Designing a minibinder against the ferric uptake regulation protein

A protein surface rich in charged and polar side chains is already well served by water, and a binder must repay the cost of displacing that water with interactions of suitable chemistry and geometry. This was the problem posed by the bacterial ferric uptake regulation protein, a regulator of iron homeostasis.

Target sequence: MNKLDKNEFRLTNQRKVILEELKKVKSHPTATEIYDMVRKKMPRISLGTVYRNLELLSNNSIIQKLDFGEAQKRFDGNPTTHYHINCKGCGRVDDVDMPLNQELDELAENATSYKVSSHHVEFSGFCVSCQN

Starting sequence of the 93-residue helical minibinder: GYREIMEDAFEVLLIFFAIVGEDVEKKKKELKKFYEKFVGENLENYRKLRALLMKELREVKASKKLSEKERKKFVIAIQNYLDDVENLIMAAQ

Modelled complex:
């Protein structure tokens, strides 16, 4: 196997491990948190490589990239559409176990002249630990 | 280790130079001089190798003489060697 082929195998394995580690958690980690998780198994990986793979995976809808207005984006290993909530006290992000509200698309169509194709909802509040 | 990273990286770079029509013997002499000057294991030399690999990565990305399949292979390889160099830099700081 030549040097170019060996490097392709290395990258493919890096991407596999990143995806596996991300799918194990519900914490919606940042890229630096994912890097810390992955480097325990792959000490040679860089943060830049983690970022590039996360961008590739999200651009191909294999994972989701979540934007709550923070400096770093968060990532969800579950690519299916669902709602999220962030804690304004501690910054944790959790899934919201509720059905998608298809009426929002219809309401937006009735309120505009647009043909609506999707909506995105992010809730904010205080987790149990932060309610005091 | 560091020497192996340099040697593997230079092998990949010489393949790239050959494909894009550079003067391979001239490039080989330049890389040999770089190796002799910067083979010592220290932070400053690691940073020199990083700078070289970043420069060559930009050239690979911009080249009009590579197929997309070839470009991806070189980008992957150089990026892996950059990862290795970054780990050396982190350990030496």
């Amino acid at each position: 196997m030549n040097k170019l082929d060996k490097n392709e195998f290395r990258l493919t394995n890096q991407r596999k491990v990143i995806l596996e580690e991300l799918k194990k958690v519900k914490s919606h980690p940042t890229a630096t948190e994912i890097y810390d998780m992955v480097r325990k198994k792959m000490p040679r990986i860089s943060l830049g490589t983690v970022y590039r793979n996360l961008e590739l995976l999200s651009n191909n809808s294999i994972i989701q990239k979540l934007d709550f207005g923070e400096a770093q984006k968060r990532f969800d290993g579950n690519p299916t559409t669902h709602y999220h909530i962030n804690c304004k006290g501690c910054g944790r992000v959790d899934d919201v176990d509720m059905p998608l509200n298809q009426e929002l698309d219809e309401l937006a169509e009735n309120a505009t002249s647009y043909k609506v194709s999707s909506h995105h909802v992010e809730f904010s509040g205080f987790c149990v630990s932060c309610q005091n | 280790g560091y020497r192996e990273i340099m040697e593997d990286a230079f092998e990949v770079l010489l393949i790239f130079f050959a494909i894009v029509g550079e003067d391979v013997e001239k490039k080989k002499k330049e890389l040999k001089k770089f190796y002799e000057k910067f083979v010592g294991e220290n932070l400053e030399n690691y940073r020199k190798l990083r700078a070289l690999l970043m420069k060559e990565l930009r050239e690979v990305k911009a080249s009009k003489k590579l197929s997309e399949k070839e470009r991806k292979k070189f980008v992957i390889a150089i990026q892996n060697y950059l990862d290795d160099v970054e780990n050396l830099i982190m350990a030496a700081q």

All structures and effects on binding described here came from computation, and none from experiment. Each design was made from the best one so far, called the template, and compared with it. Substitutions always refer to the binder.

1. The first substitution, p.Lys73Leu, replaced a positive charge in helix 4 with a hydrocarbon side chain. The starting binder had no reliably predicted binding mode, so the lysine had no assignable partners. The design ranked lower and was likewise unplaced, leaving no contacts to explain the result.

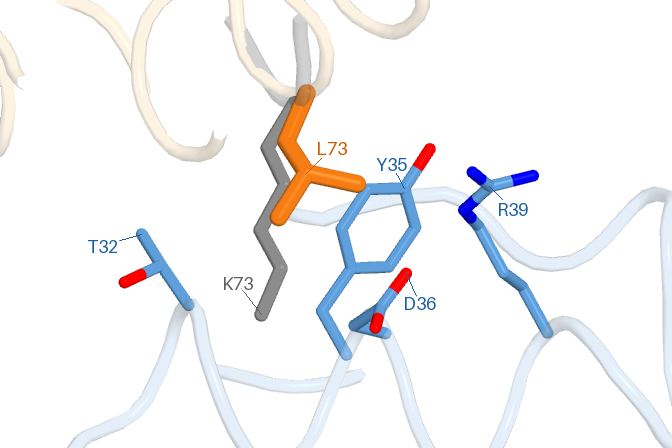
The site of p.Lys73Leu in superposed models, with the old side chain in gray, the new one in orange, and target Thr32, Tyr35, Asp36 and Arg39 in blue. These views use one predicted model apiece and draw its polar contacts as dashes; some don't hold up in repeat predictions, and the text doesn't count them.

2. In p.Lys73Leu/p.Tyr81Ser, the same leucine was combined with removal of an aromatic ring from helix 4, again at a position with no known partners. The predicted effect was negative. Placement stayed uncertain, and the serine's own contribution was unclear.

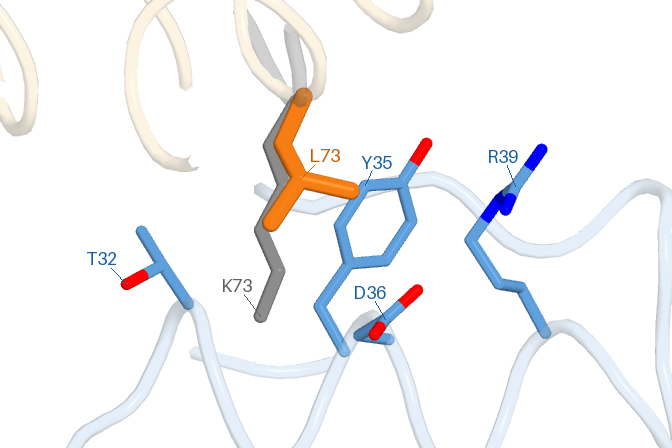
An overlay at p.Lys73Leu, with target Thr32, Tyr35, Asp36 and Arg39.

3. With p.Lys73His, the still unassigned lysine became a shorter, mostly neutral imidazole. This design underperformed in silico and gave no dependable structure from which to infer a cause.

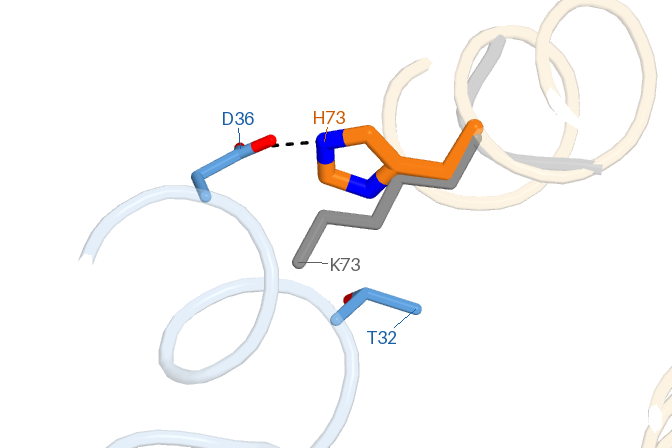
An overlay at p.Lys73His, with target Thr32 and Asp36.

4. The substitution p.Asn80Leu exchanged a helix 4 amide, whose contacts were unknown, for a nonpolar group of similar size. Predicted affinity decreased, and the binding mode remained unresolved.

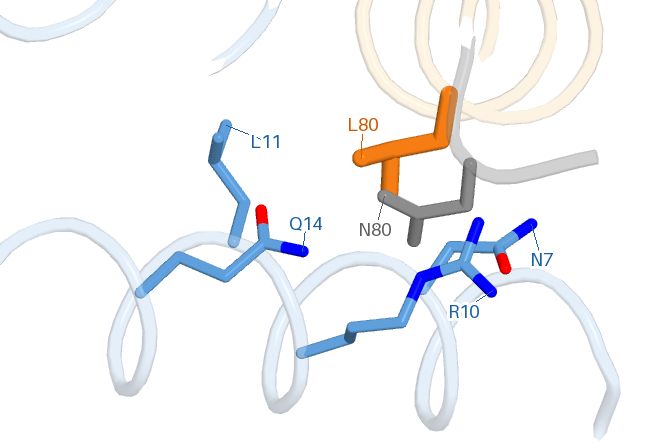
The site of p.Asn80Leu, with target Asn7, Arg10, Leu11 and Gln14.

5. Next, p.Asp83Tyr put a large aromatic ring in place of a small helix 4 acid with no established partners. The design ranked lower. Either lost charge or added bulk could have mattered, but the model was too uncertain to say.

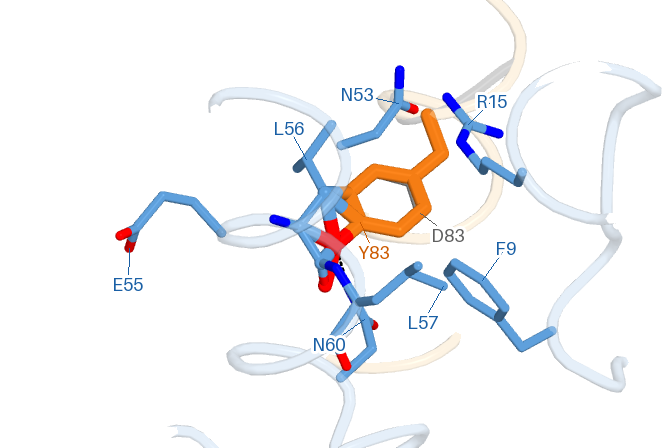
An overlay at p.Asp83Tyr, with target residues including Phe9, Arg15, Asn53 and Leu56.

6. The substitution p.Glu86Asp kept a helix 4 carboxylate but shortened its side chain by one methylene. The glutamate's contacts were undefined. Predicted affinity increased greatly, and this design became the template. The binder now had a well-defined position, with Asp86 hydrogen-bonded to target Thr49 and salt-bridged to target Arg52. The shorter, less flexible acid probably presented its charge at a distance that suited both.

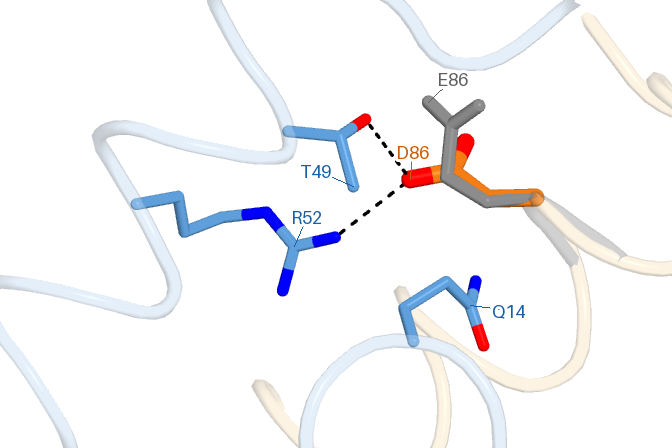
An overlay at p.Glu86Asp, with target Gln14, Thr49 and Arg52.

7. Near the end of helix 4, p.Met90Leu altered a methionine that rested against target Gln14, Arg44 and Ile45. The predicted effect was negative. Leucine retained only the contact with Arg44, and a backbone hydrogen bond between binder Gln79 and target Arg15 also disappeared. The branched side chain apparently lacked the reach to span this patch.

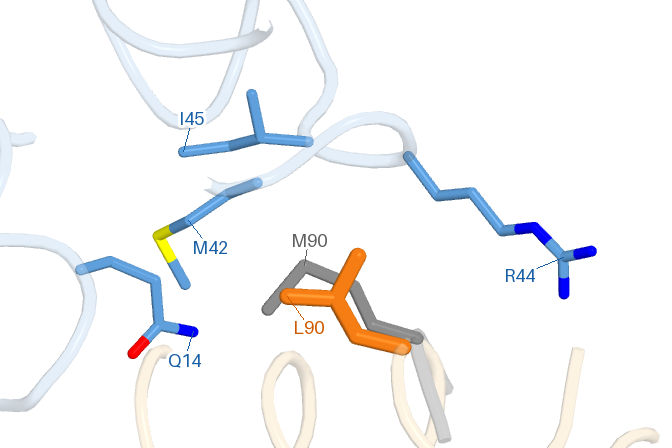
The site of p.Met90Leu, with target Gln14, Met42, Arg44 and Ile45.

8. The same methionine, lying against target Gln14, Arg44 and Ile45, became aromatic in p.Met90Phe. The design ranked about level with the template, which was retained. Phenylalanine kept all three contacts, reached target Met42 and added a backbone hydrogen bond to target Arg44. Binder Arg50 and Asn80 gained hydrogen bonds to target Thr49 and Arg10, respectively. The ring seemed to cover the patch adequately, although the extra contacts brought no net benefit.

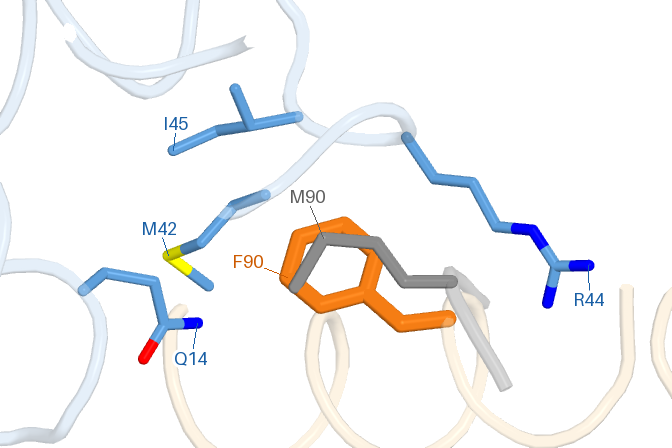
The site of p.Met90Phe, with target Gln14, Met42, Arg44 and Ile45.

9. The substitution p.Lys73Tyr replaced a lysine that now leaned on target Leu4 and formed a salt bridge with target Asp5. The design ranked far lower, and the binder could no longer be placed reliably. Lysine offers both a hydrocarbon stem and a charged tip, a combination whose loss may also have hurt the leucine and histidine variants.

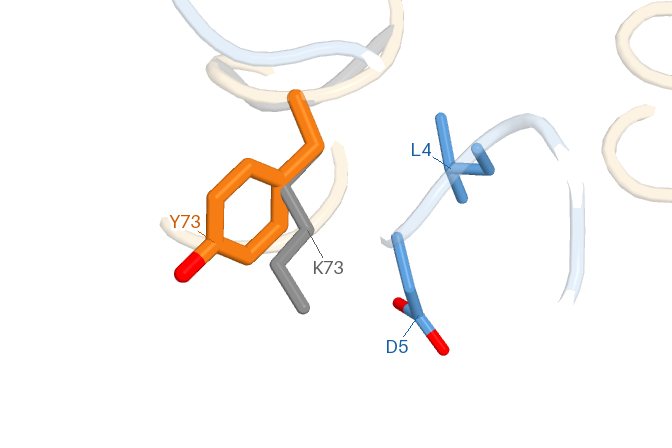
An overlay at p.Lys73Tyr, with target Leu4 and Asp5.

10. In p.Asn80Asp, an amide became an acid of nearly identical shape. On the target, the asparagine had hydrogen-bonded to Asn7, Arg15 and the backbone of Glu8 while touching Arg10. Predicted affinity decreased sharply, and no trustworthy binding mode remained. The aspartate side chain, like that of leucine, cannot donate a hydrogen bond, which suggested that this network needed the amide.

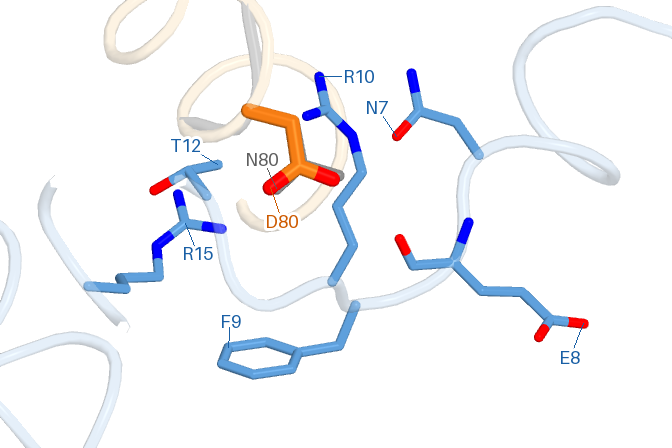
An overlay at p.Asn80Asp, with target residues including Asn7, Glu8, Arg10 and Arg15.

11. The substitution p.Gln79Asp changed a helix 4 residue that lay against target Arg52 and Leu56, hydrogen-bonded to that arginine, and made backbone hydrogen bonds to target Arg15 and Arg52. The design outperformed the template in silico and replaced it. Aspartate preserved the packing and backbone bonds and formed a salt bridge with Arg52. Binder Ile76, Asn80 and Met90 gained contacts with target Glu8, Arg10 and Met42, respectively. A shorter side chain may have let the helix settle more closely, although this design alone could not separate length from charge.

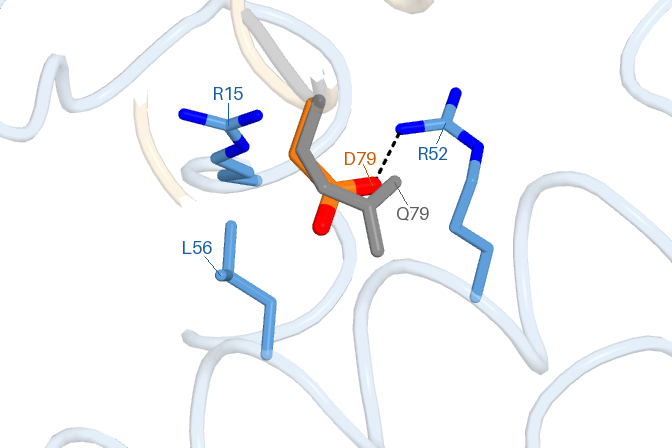
The site of p.Gln79Asp, with target Arg15, Arg52 and Leu56.

12. In helix 2, p.Lys32Glu reversed the charge of a residue with no persistent target contact. The predicted effect was neutral, and the substitution was not kept. Glutamate also found no partner, consistent with a position outside the interface. A hydrogen bond from binder Glu11 to the backbone of target Lys3 was lost without evident cost.

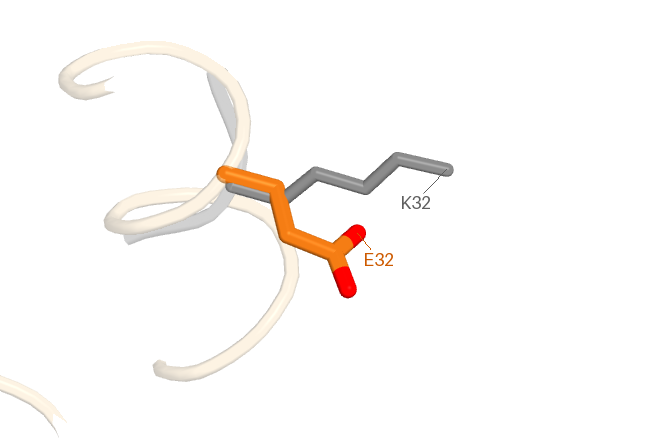
The site of p.Lys32Glu, with no target residue near enough to be drawn.

13. The substitution p.Asp83Thr removed an acid that formed salt bridges with target Arg15 and Arg52. The old residue also hydrogen-bonded to target Thr12 and Asn53, touched Thr12 and Gln14, and made a backbone hydrogen bond to the latter. The predicted effect was strongly negative, and the binder's placement became uncertain. Neutral threonine, like tyrosine earlier, presumably could not stand in for a carboxylate shared between two arginines.

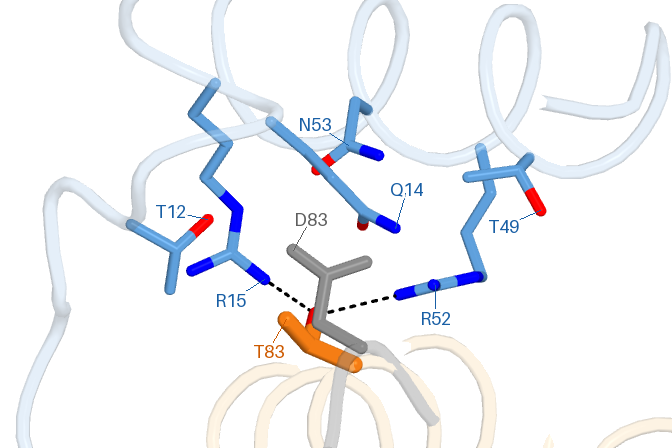
The site of p.Asp83Thr, with target Thr12, Gln14, Arg15, Thr49, Arg52 and Asn53.

14. Two helix 3 residues changed in p.Arg50His/p.Glu56Ala. Binder Arg50 had hydrogen-bonded to target Thr49 while sitting near target Arg52, whereas binder Glu56 had no lasting contact. The design ranked higher, and both substitutions were carried forward. Neither new residue engaged the target steadily. Relief of repulsion between the arginines plausibly outweighed the lost hydrogen bond, but neither substitution was tested alone.

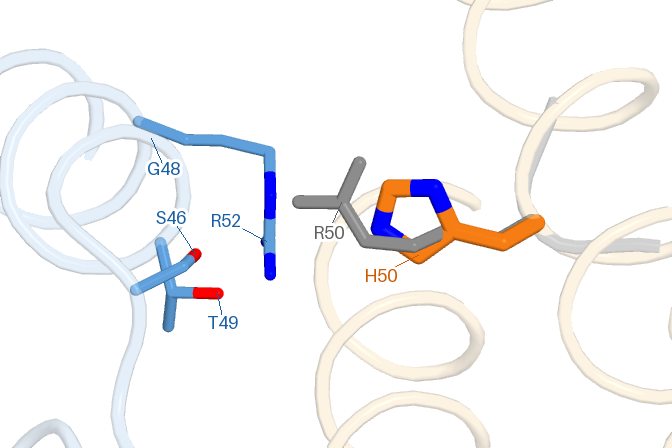
The site of p.Arg50His, with target Ser46, Gly48, Thr49 and Arg52.

15. In helix 4, p.Phe74Trp/p.Ile76His altered a phenylalanine that touched target Leu4 and an isoleucine that lay against target Glu8 and Phe9. The pair underperformed in silico. Tryptophan still met Leu4, while histidine kept Phe9, lost Glu8 and hydrogen-bonded to target Asn60. In helix 1, binder Glu11 lost its bond to the backbone of target Lys3, and binder Ile15 lost contact with target Asn2 and Leu4. One or both substitutions may have disturbed the fit against the target's N-terminus.

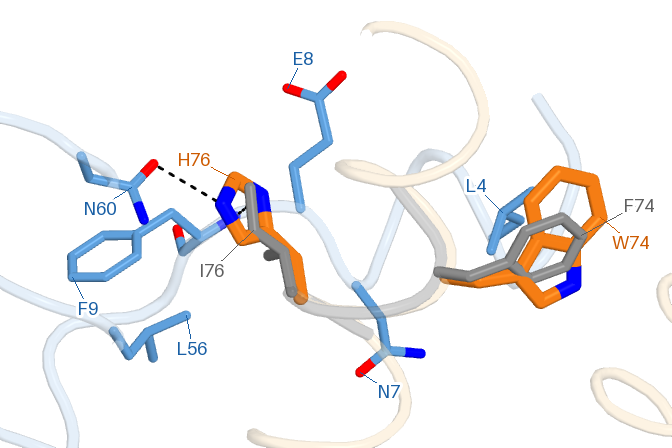
The sites of p.Phe74Trp/p.Ile76His, with target residues including Leu4, Glu8, Phe9 and Asn60.

16. The substitution p.Asp86Asn neutralized the acid that engaged target Thr49 and Arg52. Predicted affinity decreased. Asparagine kept the hydrogen bond to the threonine but lost both the packing against it and the salt bridge to the arginine. Taken with the glutamate comparison, this suggested that position 86 benefited from charge and short reach together.

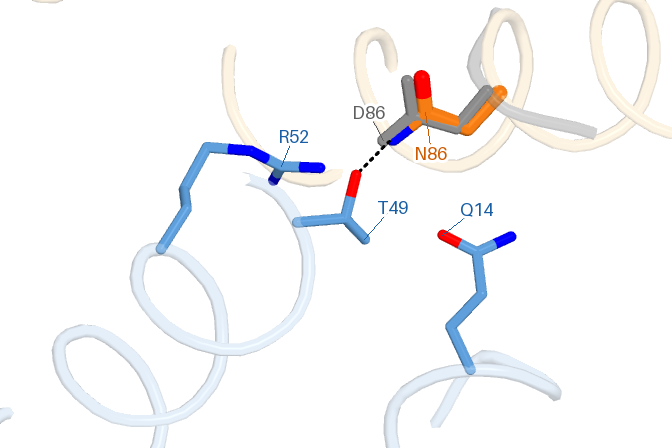
The site of p.Asp86Asn, with target Gln14, Thr49 and Arg52.

17. With p.Asp79Asn, the same exchange was made at an acid that paired with target Arg52 and touched target Leu56. Predicted affinity was essentially unchanged, and the template stayed. A hydrogen bond replaced the salt bridge, while the packing and backbone bonds persisted. Charge therefore seemed dispensable here.

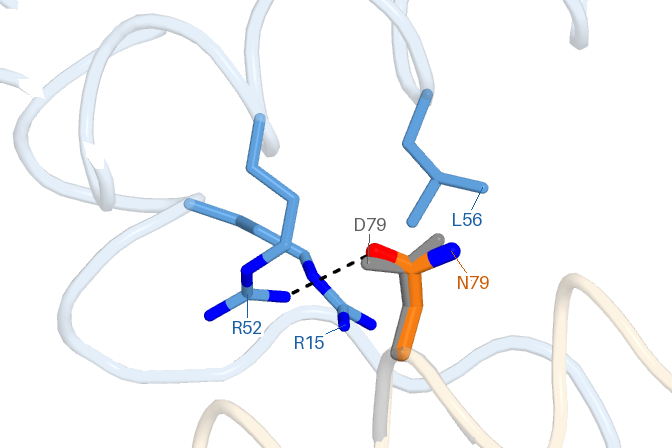
The site of p.Asp79Asn, with target Arg15, Arg52 and Leu56.

18. Two helix 4 side chains grew in p.Ala77Leu/p.Asp84Trp. The alanine had sat against target Asn7, and the aspartate had formed a salt bridge with target Arg10. The design ranked far lower. Leucine now touched target Leu4, and tryptophan lay against Arg10 without pairing its charge. Binder Lys73 traded its salt bridge with target Asp5 for a hydrogen bond to the backbone of Leu4, and binder Glu11 and Val12 lost a hydrogen bond to target Lys3 and contact with Leu4, respectively. Crowding, lost charge pairing or both could have been responsible.

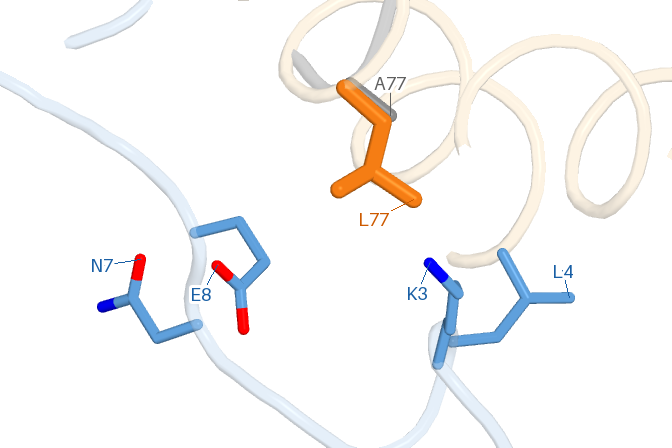
The site of p.Ala77Leu, with target Lys3, Leu4, Asn7 and Glu8.

19. The substitution p.Asp79Ser put a small hydroxyl side chain in place of the acid that contacted target Arg52 and Leu56. The design performed about equally in silico, and aspartate was retained. Serine made only the backbone hydrogen bonds to target Arg15 and Arg52. Since aspartate, asparagine and serine were comparable, the earlier gain probably owed more to removing the longer glutamine than to adding a salt bridge.

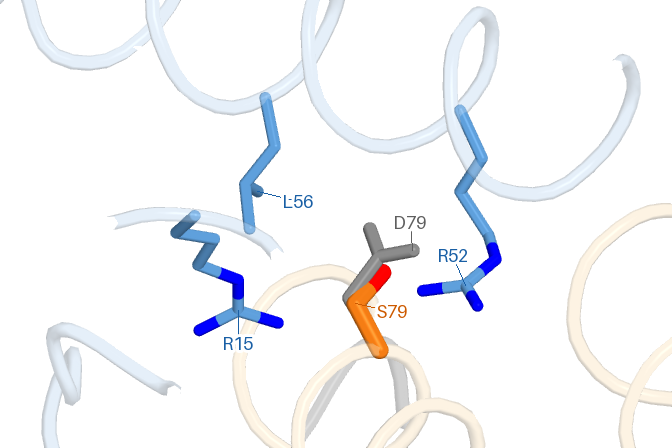
The site of p.Asp79Ser, with target Arg15, Arg52 and Leu56.

The best design overall was design 14, which carried p.Arg50His/p.Glu56Ala/p.Gln79Asp/p.Glu86Asp relative to the start. It ranked far higher than the starting binder and had a confidently predicted interface.

Final sequence: GYREIMEDAFEVLLIFFAIVGEDVEKKKKELKKFYEKFVGENLENYRKLHALLMKALREVKASKKLSEKERKKFVIAIDNYLDDVDNLIMAAQ

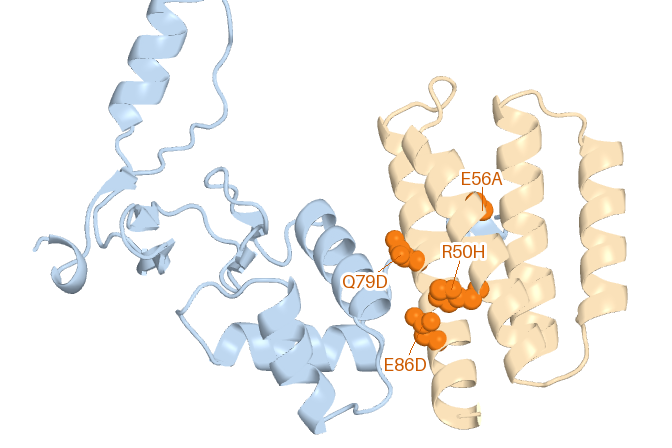
The whole final complex, with the target in pale blue, the binder in pale orange and the side chains that differ from the start as orange spheres.

For this target, the predictions favored a binder whose helix 4 presented short acids to an arginine-rich surface. Binder Asp83 joined target Arg15 and Arg52, and binder Asp86 engaged target Thr49 and Arg52. Binder Asp84 paired with target Arg10, although its contribution was never isolated. Acid was not preferred everywhere: binder position 80 favored an amide, and position 79 accepted short polar side chains with or without charge.

Around this polar center, the predictions favored methionine or phenylalanine at binder position 90 to span the patch near target Ile45, and lysine at position 73 to meet target Leu4 and Asp5. Binder Asp8, Glu11, Val12 and Ile15 added modelled contacts with the target's N-terminus. The changes to avoid were neutralizing binder position 73, 83 or 86, lengthening the acid at 86, and replacing the amide at 80. Less certainly, because the evidence came from paired substitutions, the predictions also disfavored extra bulk near target Leu4 and a positive binder side chain beside target Arg52.